# Fitting a nanobody to a DUF433 protein

The surface this nanobody covered, on a bacterial DUF433 domain-containing protein, was mostly helical and largely hydrophobic: leucines, alanines and other aliphatic residues, interspersed with a tyrosine and a histidine.

Target sequence: MENLLSRITFNKGILCGKPIIRGLRISVAMILELLAKGASIQEILEDYPELEIGDIYAALLYAHHLVANEEIFERSAILQQCLNFTTRT

Starting nanobody: QVQLVESGGGLVQAGGSLRLSCAASGNIPDIYVTGWYRQTPGSQRELVATIIIVKGTDAGNTNYVDSVKGRFTISGDNAKNTVYLQMSSLKPEDTAVYYCNLLGTNLKLRALVLYWGQGTQVTVSS

Every structure and change in binding here was predicted, not measured. A script made each variant from the baseline, the best design up to that point. Numbering runs sequentially along each chain, not by an antibody scheme. Substituted residues are always the nanobody's, and the residues they touch are the target's.

## K55R + A111G

Lys55 in CDR2 had no lasting contact, and Ala111 in CDR3 only grazed target Ala36. Computed binding went down sharply, and the nanobody could no longer be placed reliably. Such sparse contacts did not explain the loss.

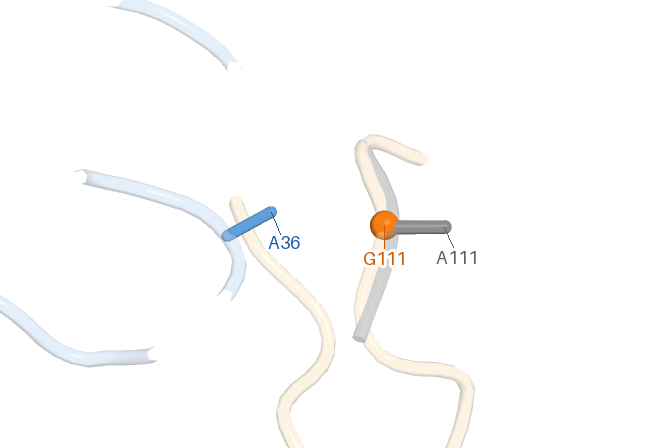
A111G near target Ala36, with the old side chain gray, the new residue orange and the target blue. These views use one predicted model apiece and draw its polar contacts as dashes; some don't hold up in repeat predictions, and the text doesn't count them.

## V33G + N101D

Val33 in CDR1 rested against target Leu60, Leu61 and His64, while Asn101 in CDR3 hydrogen-bonded to that histidine. The modelled interaction got far weaker, with no dependable structure. Glycine may have left a cavity, or aspartate may have buried a charge.

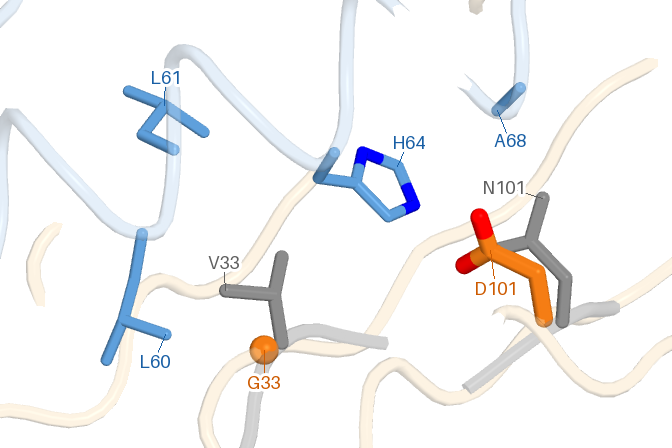
V33G + N101D overlaid on the baseline pose, near target Leu60, Leu61 and His64.

## I31Y + L114Y

Ile31 in CDR1 sat among target Ile41, Tyr57 and Leu60, and Leu114 in CDR3 covered Val67 and Ala68. With both changed to tyrosine, computed binding fell steeply and the pose became uncertain. Either site may have lacked room for a ring.

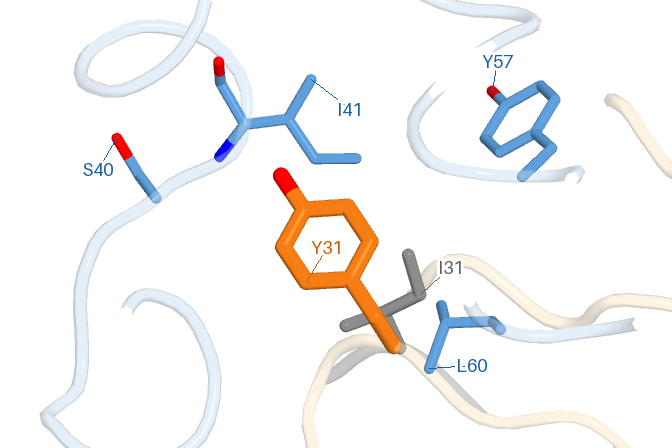
I31Y overlaid on the baseline pose, near target Ile41, Tyr57 and Leu60.

## I31Y + R110W

The same substitution of Ile31 came with one at CDR3's Arg110, which brushed target Ala36. The modelled interaction became much weaker, leaving no trustworthy contacts. Suspicion fell on the recurring tyrosine, although it was never tried alone.

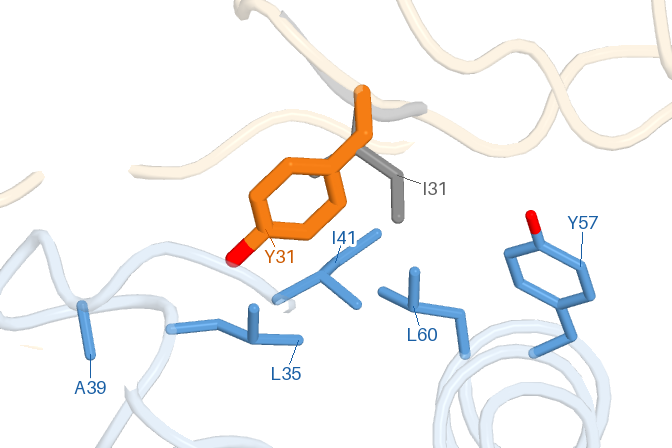
I31Y on the baseline pose, with target Leu35, Ile41, Tyr57 and Leu60.

## T50R + L114F

Thr50 in CDR2 touched target Leu61, while Leu114 lay over Val67 and Ala68. Computed binding dropped a long way, and no clear pose emerged. A long, charged arginine probably suited the leucine surface poorly, though phenylalanine's bulk could also have mattered.

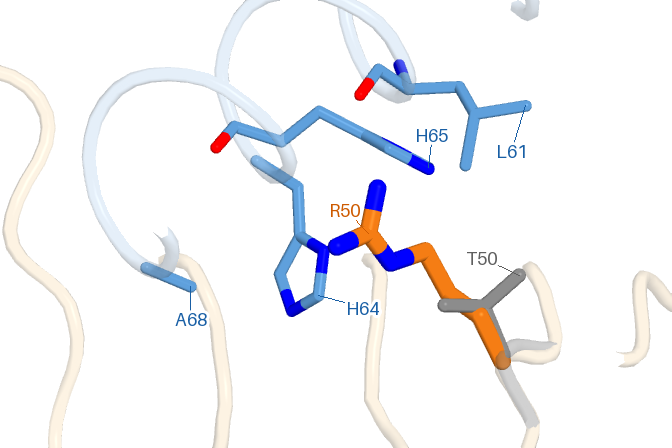
T50R overlaid on the baseline pose, near target Leu61, His64 and His65.

## N101T + T105H

In CDR3, Asn101 supplied the hydrogen bond to target His64, and Thr105 leaned on Leu35. The result was a far weaker modelled interaction of uncertain geometry. Threonine may have been too short to keep the bond, or histidine too large beside Leu35.

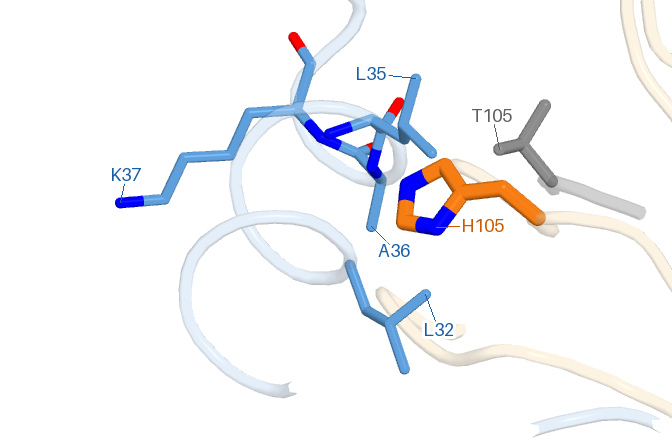
T105H overlaid on the baseline pose, near target Leu35 and Ala36.

## L103F + K108A

Leu103 in CDR3 contacted target Ala63 and His64, whereas Lys108 had no regular partner. Computed binding went up, and this variant became the baseline.

Phe103 kept the leucine's contacts and extended to target Leu60 and Val67, while Ala108 stayed unengaged. Elsewhere, nanobody Thr105 gained a hydrogen bond to the backbone of target Leu35, and nanobody Leu112 reached target Ala36. The broad ring plausibly covered the helix more fully, but a contribution from removing the lysine could not be excluded.

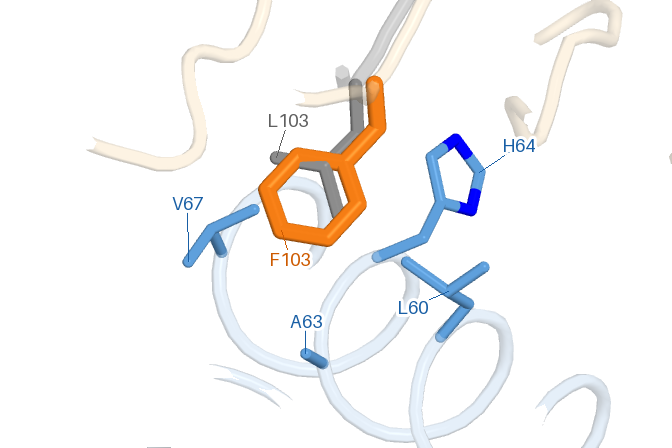
L103F beside target Leu60, Ala63, His64 and Val67.

## V33S + N101S

Serines replaced Val33, which lay against target Leu60, Leu61 and His64, and Asn101, the histidine's hydrogen-bond partner. The modelled interaction weakened greatly, without a settled pose. Small, polar serine probably lacked valine's hydrophobic surface, asparagine's reach, or both.

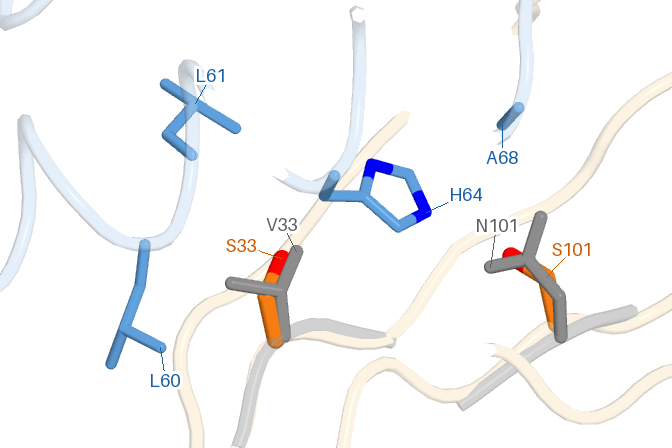
V33S + N101S overlaid on the baseline pose, near target Leu60, Leu61 and His64.

## F103Y + L112V

Phe103 spanned target Leu60, Ala63, His64 and Val67, and Leu112 met Leu32 and Ala36. Computed binding went far down, and the placement was unreliable. Burying a hydroxyl without a partner is costly, which may have counted against tyrosine, while valine may have fallen short of the target.

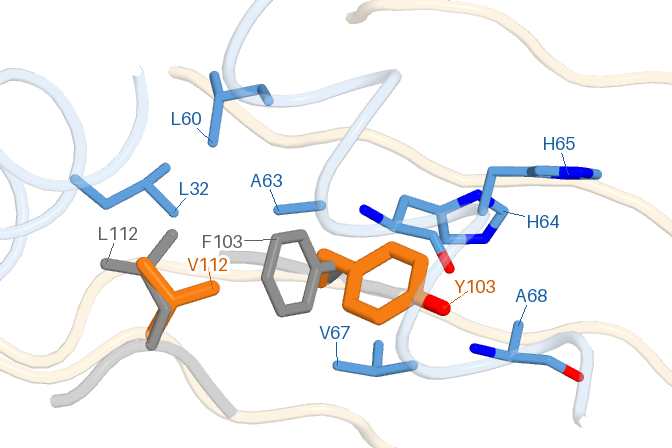
F103Y + L112V overlaid on the baseline pose, near target Leu32, Leu60, Ala63, His64 and Val67.

## I31L + F103L

Ile31, beside target Ile41, Tyr57 and Leu60, became its isomer, and Phe103, over the helix around His64, reverted to leucine. Computed binding held about level, so the baseline was kept.

Leu31 added target Leu35, while Leu103 gave up Val67. Nanobody Leu112 traded target Ala36 for Leu60, and nanobody Val54 and Asn61 lost target Ile41 and Tyr57, respectively. A gain at position 31 may have offset a loss at 103.

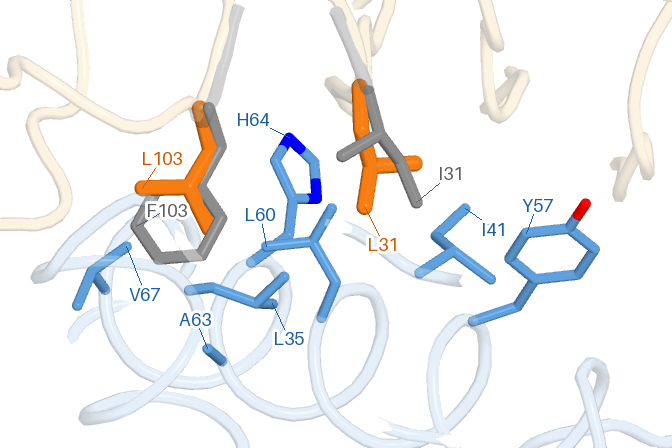
I31L + F103L with target Leu35, Ile41, Tyr57, Leu60, His64 and Val67.

## I31F + L114F

Phenylalanines replaced Ile31, next to target Ile41, Tyr57 and Leu60, and Leu114, next to Val67 and Ala68. The modelled interaction got much weaker and lost its defined pose. Tyrosines here had fared similarly, suggesting that ring size or shape mattered more than the hydroxyl.

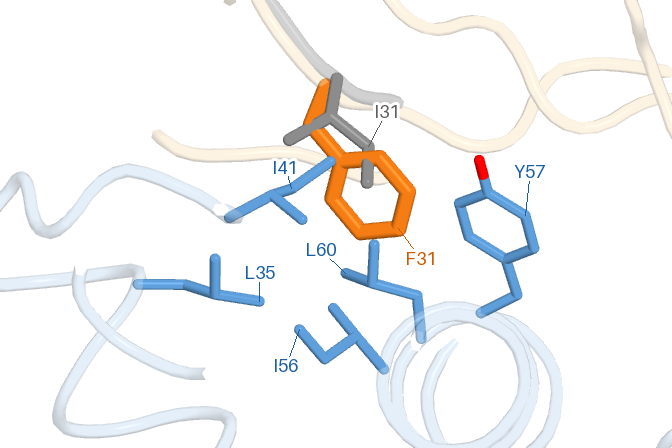
I31F overlaid on the baseline pose, near target Leu35, Ile41, Tyr57 and Leu60.

## V33T + L114F

This variant paired the same substitution of Leu114 with threonine at Val33, the neighbour of target Leu60, Leu61 and His64. Computed binding plunged, with no credible structure. Threonine resembles valine in shape, so its polarity was one suspect, but every variant with a ring at 114 had also done badly.

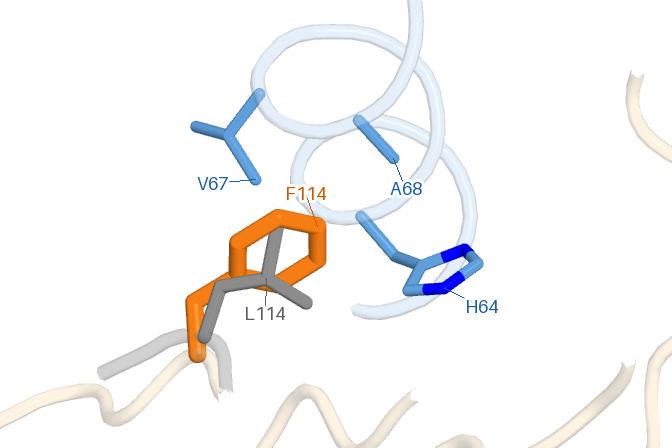
L114F overlaid on the baseline pose, near target His64, Val67 and Ala68.

## I31L + L107K

Ile31 touched target Ile41, Tyr57 and Leu60, while Leu107 in CDR3 only skimmed Ala36, Lys37 and Gly38. The modelled interaction got stronger, and both substitutions were carried forward.

Leu31 again added target Leu35, and Lys107 made no persistent contact. Nanobody Leu112 picked up target Leu60, while nanobody Asn101 lost its packing against target His64 but kept the hydrogen bond. Leucine branches farther from the backbone than isoleucine, which probably suited this patch, although lysine may also have helped at an apparently exposed position.

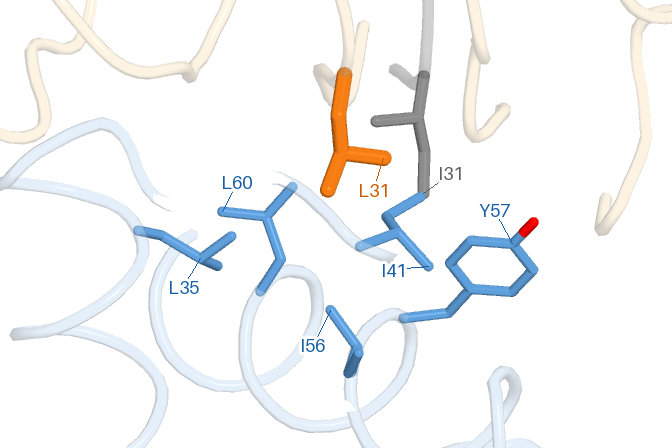
I31L among target Leu35, Ile41, Tyr57 and Leu60.

## L31N + N101Y

Leu31 now nestled against target Leu35, Ile41, Tyr57 and Leu60, and Asn101 still bonded to His64. Computed binding went down heavily, leaving the pose in doubt. An amide was probably a poor match for the hydrophobic patch, and tyrosine may have crowded the histidine.

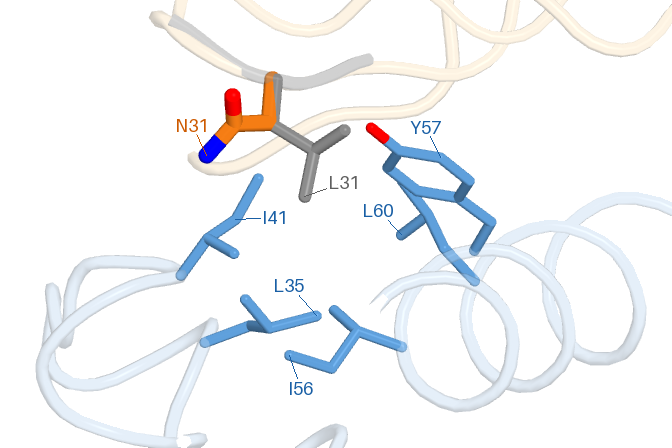
L31N overlaid on the baseline pose, near target Leu35, Ile41, Tyr57 and Leu60.

## G35S + T50L

Gly35 in CDR1 scarcely reached target His64, and Thr50 lay against Leu61. The modelled interaction was essentially unchanged, and the baseline stayed. Ser35 formed a hydrogen bond to His64, and Leu50 kept the Leu61 contact. The new bond may only have repaid the cost of taking polar groups out of water.

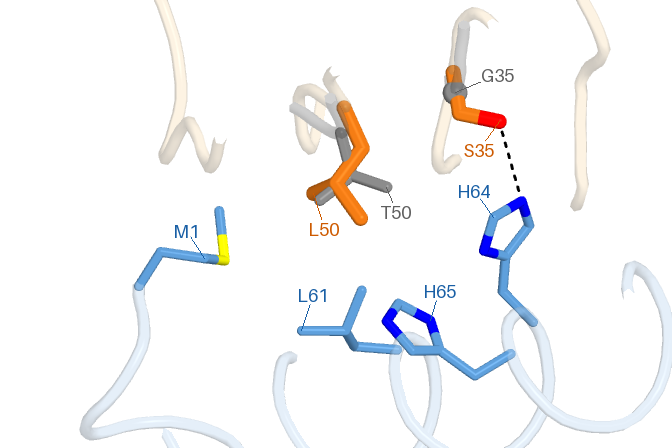
G35S + T50L near target Leu61, His64 and His65.

## Y32R + L112R

Tyr32 in CDR1 made glancing contact with target Leu60, while Leu112 sat against Leu32, Ala36 and Leu60. A large fall in computed binding followed, with no reliable placement. Charge on this nonpolar surface was a likely cause, especially at the more engaged position 112.

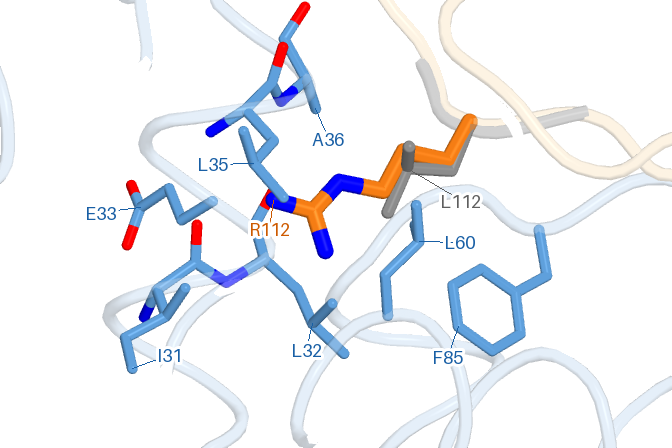
L112R overlaid on the baseline pose, near target Leu32, Ala36 and Leu60.

## G35R + F103G

Gly35 lay just within reach of target His64, and Phe103 covered Leu60, Ala63, His64 and Val67. The modelled interaction came out far weaker, its geometry unresolved. Removing the ring probably uncovered the helix, and arginine may not have fitted where glycine had been.

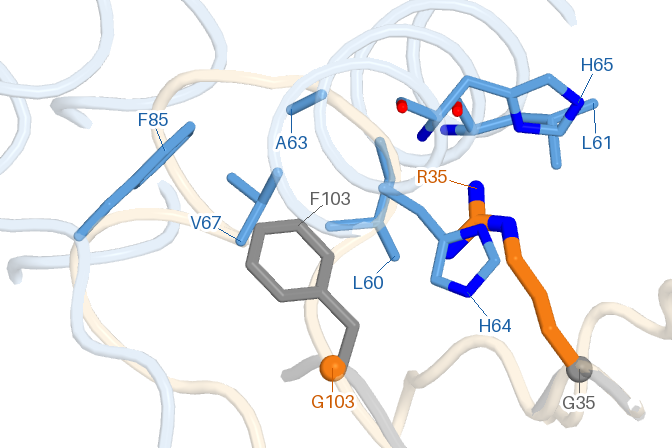
G35R + F103G overlaid on the baseline pose, near target Leu60, Ala63, His64 and Val67.

## The final design and what the predictions favored

The best design carried I31L + L103F + L107K + K108A, with a confidently modelled interface and stronger computed binding than the start.

Final nanobody: QVQLVESGGGLVQAGGSLRLSCAASGNIPDLYVTGWYRQTPGSQRELVATIIIVKGTDAGNTNYVDSVKGRFTISGDNAKNTVYLQMSSLKPEDTAVYYCNLFGTNKALRALVLYWGQGTQVTVSS

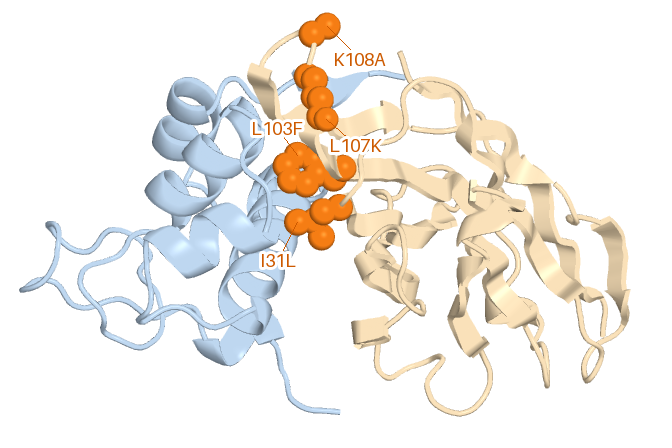
The final complex, with the target pale blue, the nanobody pale orange and the substituted side chains as orange spheres.

Because substitutions came in pairs, preferences at single positions remained inferences. The predictions favored closely fitted hydrophobic side chains on the nanobody: Leu31 against target Leu35, Ile41, Tyr57 and Leu60, and Phe103 across target Leu60, Ala63, His64 and Val67. Aliphatic residues completed the cover, with nanobody Val33 on target Leu60 and Leu61, Leu112 on target Leu32, Ala36 and Leu60, and Leu114 on target Val67 and Ala68.

Compact, neutral side chains supplied hydrogen bonds, from nanobody Asn101 to target His64 and from nanobody Thr105 to the backbone of target Leu35. Framework Tyr37 and Gln44, never varied, bonded to target Asn69 and Glu71.

The predictions disfavored variants with rings at nanobody positions 31 or 114, small or polar replacements for Val33, any tested replacement for Asn101, tyrosine or glycine at 103, or arginine at 35, 50 or 112. Overall, they favored modestly wider nonpolar coverage of the helices, with the hydrogen bond to target His64 intact and charge kept out of the centre.